# Reading a nanobody interface with ThiS

A single histidine marks this site on the thiamine biosynthesis protein ThiS. It sits on a strand near the end of a helix, with several hydrophobic side chains close by. The binder is a nanobody of 113 residues. Every structure and binding outcome here is a computer prediction, with nothing measured.

Target: MSLIQVNGQVHALVPSLSILLTELGLEQAVVATALNGDFIPAGQREQIVLKAGDQVEILAPMQGG

Starting nanobody: DVQLQASGGGSVQAGGSLRLSCVASQNLSNMLTVGWYRQVPGSQRERVALILGGFIIYAGSVEGRFTISRDNAKNSIYLQMNNLKPEDSAVYYCRAYLARIYWGQGTQVTVSS

Predicted structure:
Amino acid sequence: MSLIQVNGQVHALVPSLSILLTELGLEQAVVATALNGDFIPAGQREQIVLKAGDQVEILAPMQGG
Amino acid sequence: DVQLQASGGGSVQAGGSLRLSCVASQNLSNMLTVGWYRQVPGSQRERVALILGGFIIYAGSVEGRFTISRDNAKNSIYLQMNNLKPEDSAVYYCRAYLARIYWGQGTQVTVSS
Repeated sequence: MSLIQVNGQVHALVPSLSILLTELGLEQAVVATALNGDFIPAGQREQIVLKAGDQVEILAPMQGG
Repeated sequence: DVQLQASGGGSVQAGGSLRLSCVASQNLSNMLTVGWYRQVPGSQRERVALILGGFIIYAGSVEGRFTISRDNAKNSIYLQMNNLKPEDSAVYYCRAYLARIYWGQGTQVTVSS
């Protein structure tokens, strides 16, 4: 059983951070992402392989530009 | 195996309001995201509004005019659409996600000038 956390909620493991965002509906949204406390820039998300126990945080600030 | 039933679409003059409803066959409280997308012929579905936990994300073109909400007791998601414009005309789909994506069947919104 492979699980991660997304904003504190238990979630099944998915292969990468970019896939997780796509499934969430956030693939082109202006959001900030962190993995285990480390910020992950949008351009690097495809390269981030998720593992069991990973903690993903997604922030969606309201921004005018 | 989650089924989403969208309703509330229709025809309205520009400046008018509509409220879309989406009822789920199962409890939505565990969904990681729930939201509304829309599609005009010849284009891809685009995100209109999405709830991610405590965050709400709107498309820039609808911010300030549309309000998404959720009623977990009724397993329902709503989209209140105010000050409608002809550009808002589309088929609106509700969407929910936990481990897999679930789509509603769509409800047509037509805004005449």

Numbering runs sequentially along each chain, with no antibody scheme. Each variant changes the running best, initially the starting nanobody, and is compared with it.

## The helix end and neighbouring strand

The first variant changes Ile57 to Glu and Tyr97 to Asp. Ile57, in CDR2, rests on the target's Ala60. Tyr97, in CDR3, hydrogen-bonds to the target's His11 and Glu23 and lies against both and Leu24. How would this alter the interaction?

Prediction: It would weaken it greatly, leaving no reliable pose. Both changes put acids on nonpolar contacts, and Asp97 may also repel Glu23.

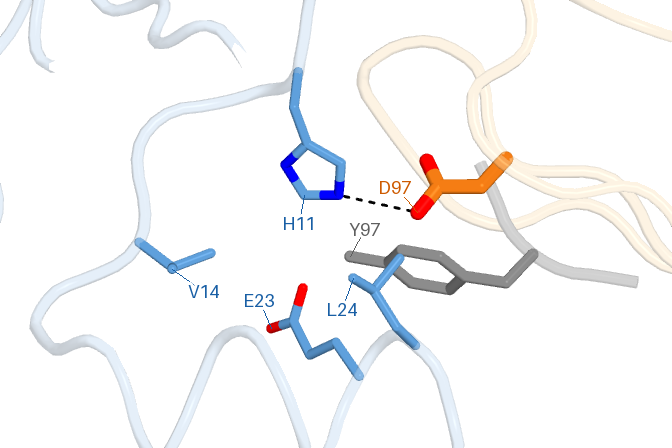
Tyr97 to Asp near the target's His11, Glu23 and Leu24, with the old side chain gray, the new one orange and target residues blue. Only one of the repeated predictions is pictured each time, with dashes for its possible hydrogen bonds; the text follows the consensus of the predictions, so the two can differ.

Now change Asn30 to Ile, Ile57 to Val and Tyr97 to Gly. Asn30, in CDR1, makes a backbone hydrogen bond to the target's Gln9, and the other two start with the contacts just described. Does this variant lose affinity?

Prediction: Yes, much is lost, and no dependable pose emerges. Removing the tyrosine ring is the likeliest cause, though it is not isolated.

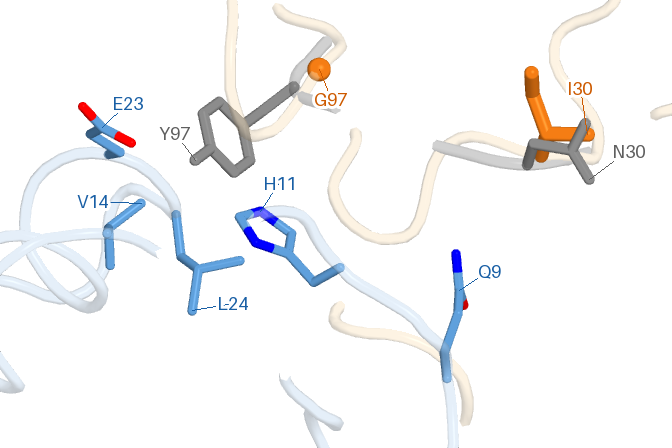
Tyr97 to Gly and Asn30 to Ile, overlaid on the earlier pose, near the target's Gln9, His11 and Glu23.

Take Leu32 to Phe, Arg95 to Gly and Ile101 to Ser. Leu32, in CDR1, touches the target's Gln9, His11 and Leu24. In CDR3, Arg95 hydrogen-bonds to the backbone of the target's Glu23 and Leu24, while Ile101 grazes Glu23. Is this a stronger binder, a weaker one, or no change?

Prediction: Much weaker, with no settled pose. A helix end exposes carbonyl oxygens that suit arginine's positive, hydrogen-donating tip, so losing Arg95 is a plausible cause.

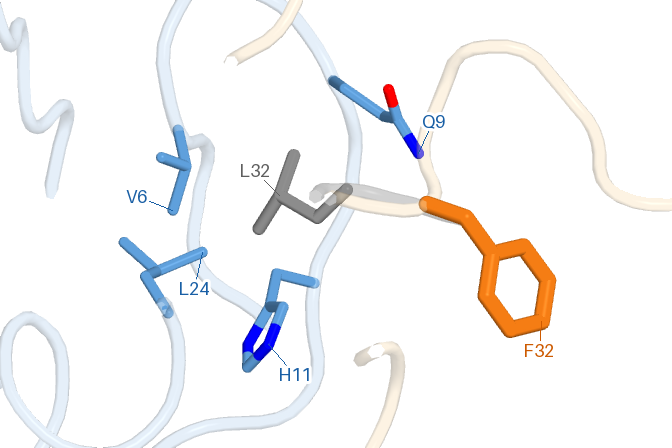
Leu32 to Phe, overlaid on the earlier pose, beside the target's Val6, Gln9, His11 and Leu24.

## The hydrophobic patch and helix backbone

Consider Leu32 to Phe with Leu52 to Phe. Leu32 lies against the target's Gln9, His11 and Leu24, and Leu52, in CDR2, against its Ile58. Is the variant better, worse or equivalent?

Prediction: A better binder, and the new running best. Phe32 keeps the old contacts and adds the target's Val6, while Phe52 adds Leu26. The larger rings probably cover more hydrophobic surface, although their contributions cannot be separated. Phe32 is evidently tolerated here, which points to the other changes in the previous variant.

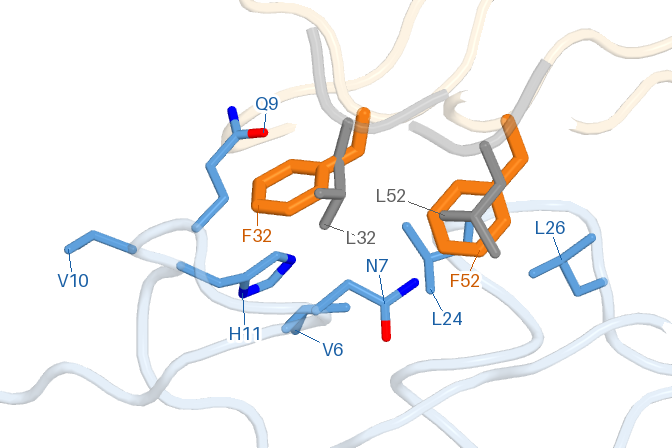
Leu32 to Phe and Leu52 to Phe beside the target's Val6, His11, Leu24 and Leu26.

Next come Asn30 to Leu and Arg95 to Gln. Asn30 starts out bonded to the target's Gln9, and Arg95 to the backbone of its Glu23 and Leu24. What would happen to the interaction?

Prediction: It would weaken greatly. Leu30 only brushes Gln9, and Gln95 makes no lasting contact. The binder's Ile57 gains contact with the target's Ala29, but its Thr33 loses a hydrogen bond to the Leu24 backbone. Glutamine, shorter and neutral, seems unable to hold the helix end.

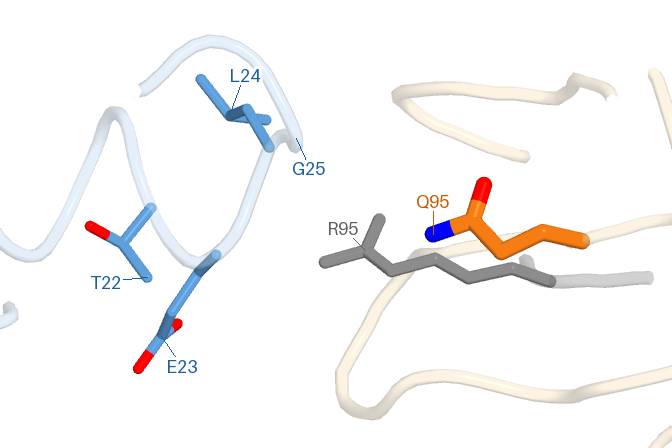
Arg95 to Gln near the target's Thr22, Glu23, Leu24 and Gly25.

Change Leu50 to Gly, Phe52 to Tyr and Arg95 to Lys. Leu50, in CDR2, covers the target's Gly25 and Leu26, Phe52 meets its Leu26 and Ile58, and Arg95 holds the helix backbone. Is affinity lost?

Prediction: Yes, heavily, and the pose becomes uncertain. Lysine keeps the charge but lacks arginine's broad hydrogen-bonding group. Removing the leucine side chain or placing a hydroxyl in a hydrophobic patch could also be responsible.

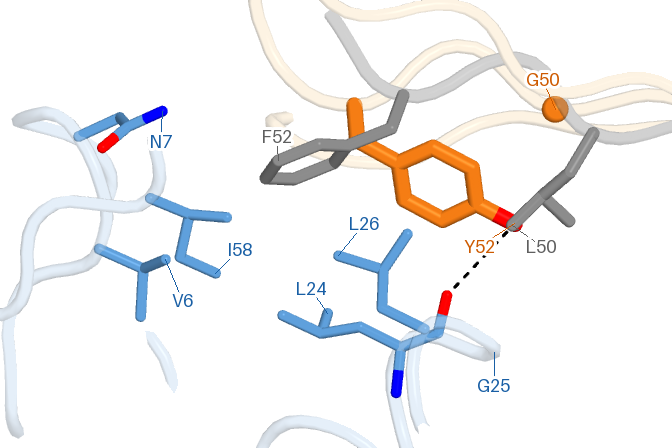
Phe52 to Tyr and Leu50 to Gly near the target's Gly25, Leu26 and Ile58.

Arg95 to Asn and Tyr97 to Met replace the CDR3 residues that bond to the target's helix backbone and to its His11 and Glu23, respectively. Which bin fits: stronger, weaker or unchanged?

Prediction: Far weaker, without a trustworthy pose. Asparagine is probably too short to reach the backbone, and methionine cannot reproduce tyrosine's hydrogen bonds.

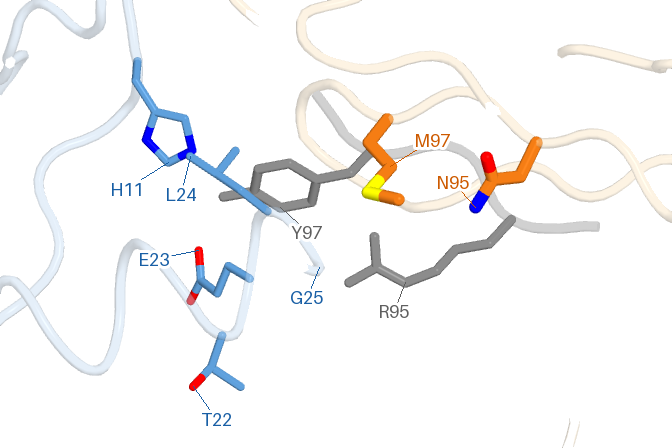
Tyr97 to Met and Arg95 to Asn near the target's His11, Glu23 and Leu24.

Evaluate Phe52 to Ile with Arg95 to Tyr. The phenylalanine touches the target's Leu26 and Ile58, and the arginine bonds to its helix end. Better, worse or equivalent?

Prediction: A much worse binder, for which no convincing pose is found. Isoleucine offers less surface than the ring, and tyrosine lacks the positive charge that likely suits the helix end.

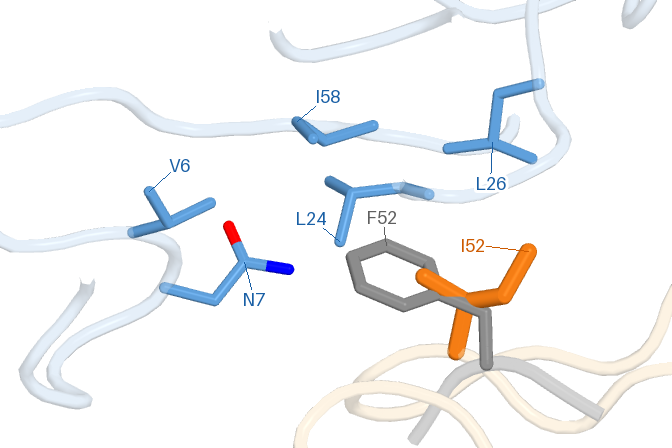
Phe52 to Ile beside the target's Val6, Leu26 and Ile58.

At the same positions, with the same starting contacts, try Phe52 to Leu and Arg95 to His. How would the interaction respond?

Prediction: It would weaken sharply, with no reliable pose. The starting nanobody docks with Leu52, so suspicion falls mainly on His95, which is shorter than arginine and usually uncharged.

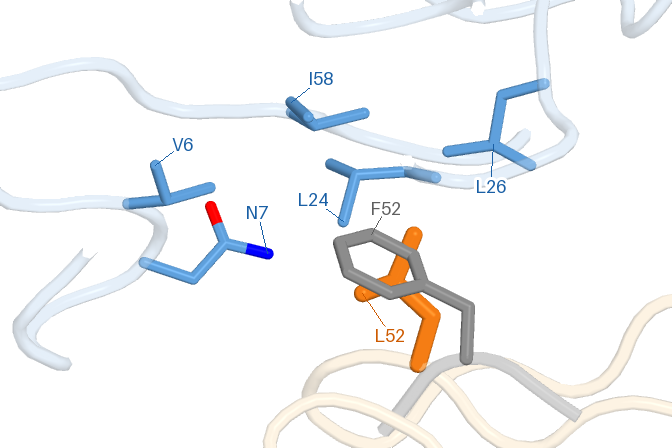
Phe52 to Leu beside the target's Val6, Leu26 and Ile58.

Now take Thr33 to Met and Ile101 to Lys. Thr33, in CDR1, nestles against the target's Leu24 and hydrogen-bonds to its backbone, while Ile101 skims its Glu23. Does the variant lose affinity?

Prediction: Yes, a great deal, and it finds no clear pose. Methionine removes the hydroxyl and may crowd the helix. Any attraction between Lys101 and Glu23 appears not to compensate.

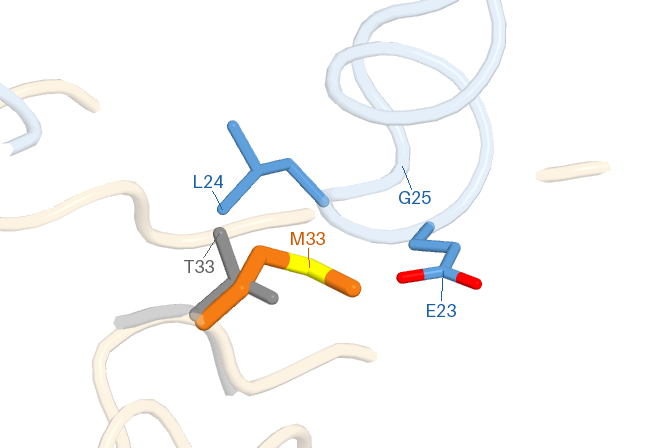
Thr33 to Met, overlaid on the earlier pose, beside the target's Glu23, Leu24 and Gly25.

Consider Phe32 to Tyr, Ile57 to Thr and Tyr97 to Arg. Phe32 covers the target's Val6, Gln9, His11 and Leu24, Ile57 now grazes its Leu26 and Ala29, and Tyr97 bridges its His11 and Glu23. Stronger, weaker or no change?

Prediction: Much weaker, with the pose unresolved. Arginine might pair with Glu23 but probably cannot pack like the ring it replaces. The new hydroxyls at 32 and 57 may also cost something.

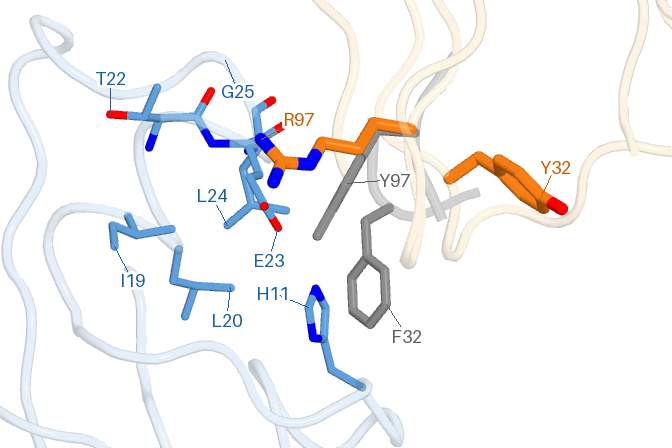
Tyr97 to Arg and Phe32 to Tyr, overlaid on the earlier pose, near the target's His11, Glu23 and Leu24.

## The rim of the site

Change Phe55 to Leu, Ile57 to Val and Leu98 to Arg. Phe55, in CDR2, rests on the target's Leu59 and Ala60. Ile57 lightly touches its Leu26 and Ala29, and Leu98, in CDR3, its Gln9 and His11. Is this better, worse or equivalent?

Prediction: A better binder, which becomes the running best. Leu55 keeps only Ala60, Val57 settles against Ala29, and Arg98 hydrogen-bonds to Gln9. A long polar side chain plausibly suits that glutamine, and smaller CDR2 residues may seat more closely, but no single change can claim the gain.

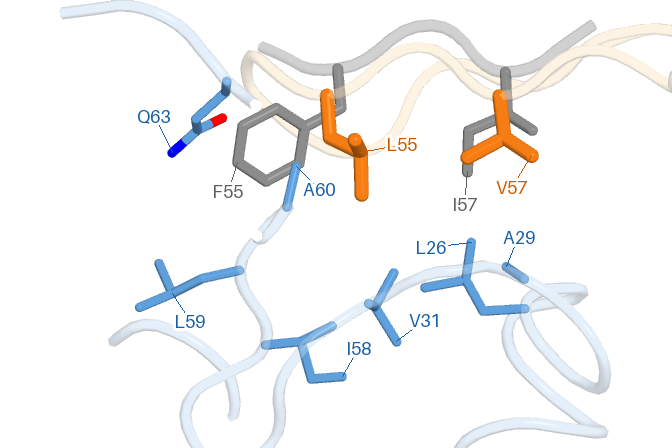
Phe55 to Leu and Ile57 to Val near the target's Leu26, Ala29, Leu59 and Ala60.

Leu28 to Ile, Met31 to Phe and Val34 to Ile all change CDR1 residues with no steady hold on the target. How would they affect the interaction?

Prediction: They likely wouldn't change it, and the running best stays. The replacements make no lasting contact either, which probably explains the tie.

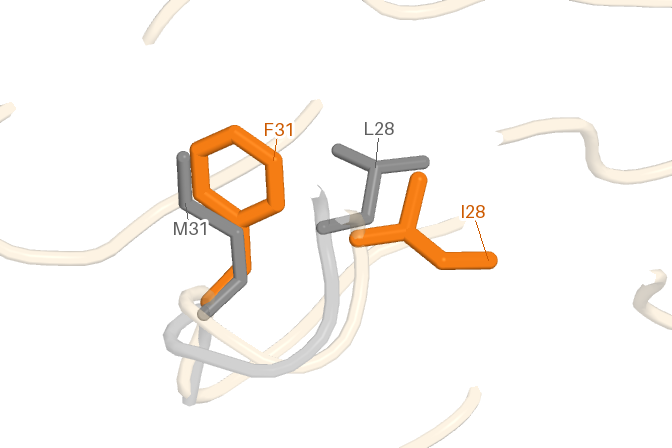
Leu28 to Ile and Met31 to Phe, with no target residue close enough to draw.

Pair Met31 to Phe with Ala99 to Gly, in CDR3. Neither original residue consistently touches the target. Is affinity lost?

Prediction: No, it is roughly preserved, and the changes are not kept. Both new residues remain off the interface, and any added flexibility from glycine seems to matter little.

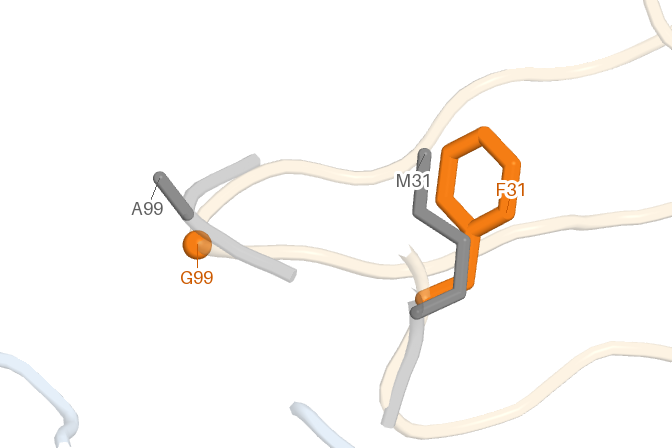
Ala99 to Gly and Met31 to Phe, with no target residue near enough to show.

## CDR2 and its partners across the interface

Take Leu50 to Tyr and Arg98 to Asn. Leu50 lies on the target's Gly25 and Leu26, and Arg98 bonds to its Gln9. Sort the variant: stronger, weaker or unchanged?

Prediction: Far weaker, with no dependable pose. Tyrosine may be too bulky against the loop, and asparagine too short to reach Gln9. Since glycine at 50 also appears in a much weaker variant, a mid-sized side chain may fit best.

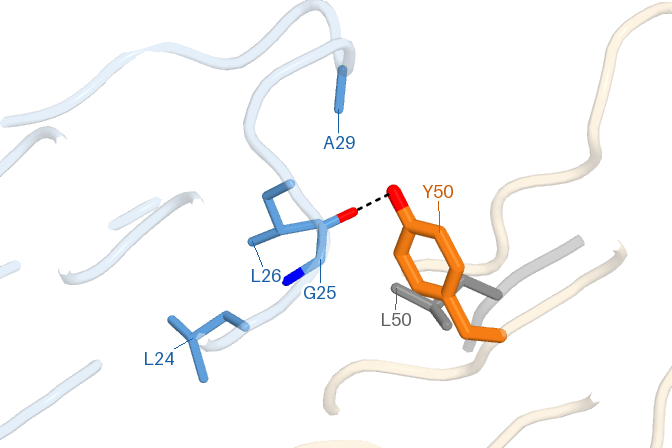
Leu50 to Tyr beside the target's Leu24, Gly25, Leu26 and Ala29.

Evaluate Val57 to Ile with Arg98 to Val. Val57 sits against the target's Ala29, and Arg98 hydrogen-bonds to its Gln9. Better, worse or equivalent?

Prediction: A much worse binder. Ile57 merely brushes Leu26 and Ala29, and Val98 grazes His11 with no bond to Gln9. This suggests that Val57, Arg98 or both contribute to the earlier gain.

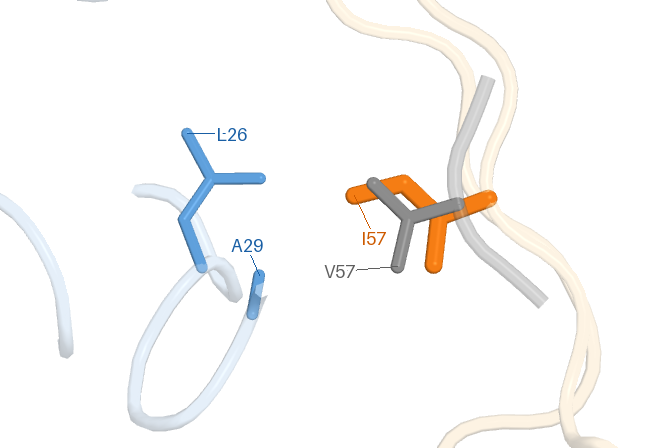
Val57 to Ile near the target's Leu26 and Ala29.

Phe52 to Leu and Leu55 to Phe restore the starting residues. In the running best, Phe52 reaches the target's Val6, Asn7, Leu26 and Ile58, while Leu55 touches its Ala60. How would the interaction change?

Prediction: It would weaken greatly. Leu52 retains only Ile58, and the binder's Val57 loses the target's Ala29, although Phe55 touches Val31, Leu59 and Ala60. Extra contact at the rim apparently cannot make up for these losses, and the larger ring may itself shift CDR2.

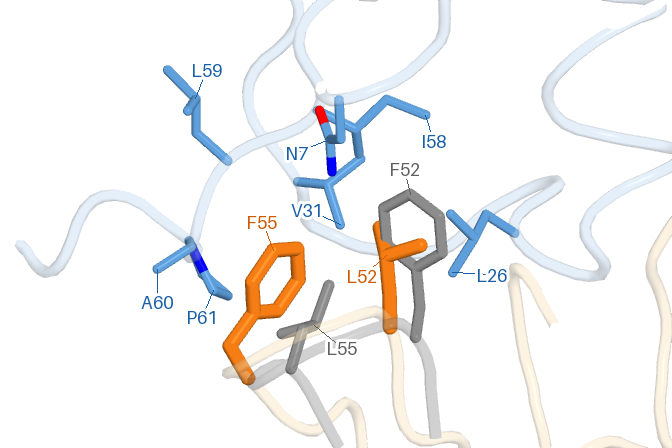
Phe52 to Leu and Leu55 to Phe near the target's Leu26, Val31, Ile58 and Ala60.

Now change Leu50 to Tyr and Tyr97 to Trp. Leu50 covers the target's Gly25 and Leu26, and Tyr97 bonds to its His11 and Glu23. Does this variant lose affinity?

Prediction: Yes, severely, and no credible pose remains. Tryptophan is aromatic but larger and without the hydroxyl. Tyr50 also occurs in an earlier, much weaker variant, so it could account for the loss alone.

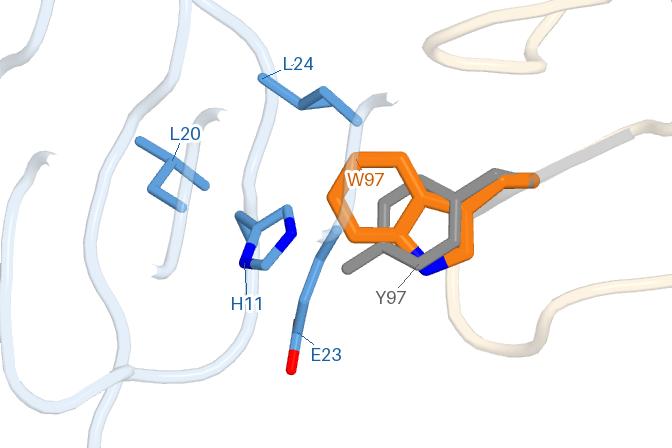
Tyr97 to Trp, overlaid on the earlier pose, beside the target's His11, Glu23 and Leu24.

Consider Phe32 to Ile and Phe52 to Glu. Phe32 meets the target's Val6, Gln9, His11 and Leu24, and Phe52 its Val6, Asn7, Leu26 and Ile58. Stronger binder, weaker binder or no change?

Prediction: Much weaker. Ile32 keeps only His11 and Leu24. Glu52 hydrogen-bonds to Asn7 and still touches Leu26, which the binder's Val57 now also reaches, but it loses Val6 and Ile58. The new bond probably cannot repay the lost packing and a charge among hydrophobic residues.

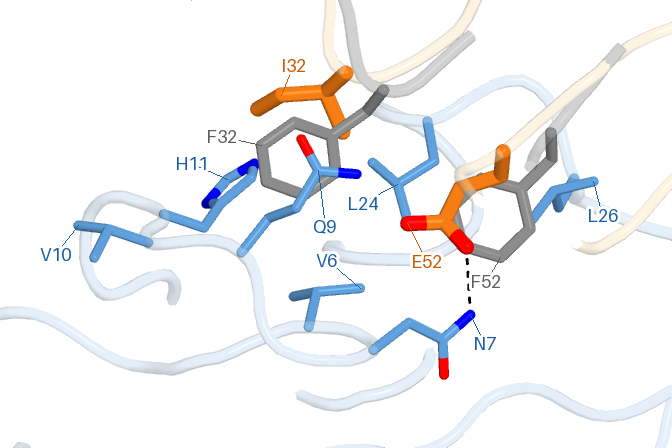
Phe52 to Glu and Phe32 to Ile near the target's Val6, Asn7, His11 and Leu26.

## What ThiS wants from a binder

The overall best carries Leu32 to Phe, Leu52 to Phe, Phe55 to Leu, Ile57 to Val and Leu98 to Arg. It is predicted to bind far better than the start, with moderate confidence in the modelled interface.

Final nanobody: DVQLQASGGGSVQAGGSLRLSCVASQNLSNMFTVGWYRQVPGSQRERVALIFGGLIVYAGSVEGRFTISRDNAKNSIYLQMNNLKPEDSAVYYCRAYRARIYWGQGTQVTVSS

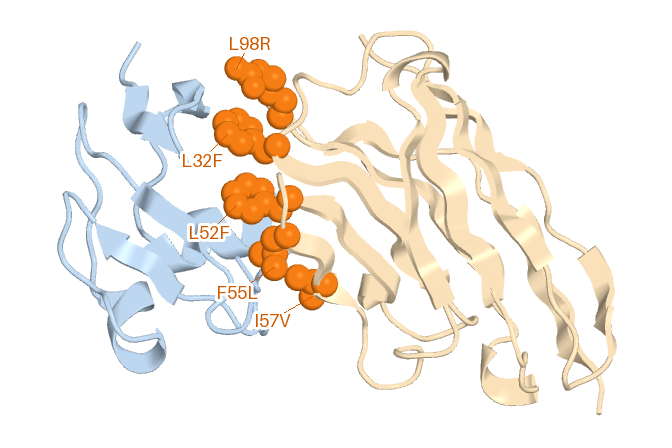
The final complex, with the target pale blue, the binder pale orange and side chains that differ from the start as orange spheres.

The predictions favor hydrogen-bond donors around the target's helix end: the binder's Arg95 and Thr33 for the backbone of Glu23 and Leu24, and framework Arg47 for that of Gly25. They also favor Tyr97, whose ring and hydroxyl bridge the target's His11 and Glu23. Every variant replacing Arg95, Tyr97 or Thr33 fares far worse, though always alongside other changes.

For the hydrophobic surface formed by the target's Val6, Leu24, Leu26 and Ile58, the predictions favor phenylalanines at binder positions 32 and 52, with a mid-sized leucine at 50. At the rim they favor compact Leu55 and Val57 against the target's Ala60 and Ala29, and a long donor, Arg98, reaching its Gln9.

They argue against acids on the nonpolar contacts, much larger or smaller residues at 50, and even similar-looking substitutes for Arg95 or Tyr97. The changes tried at binder positions 28, 31, 34 and 99, away from the target, offer no predicted gain.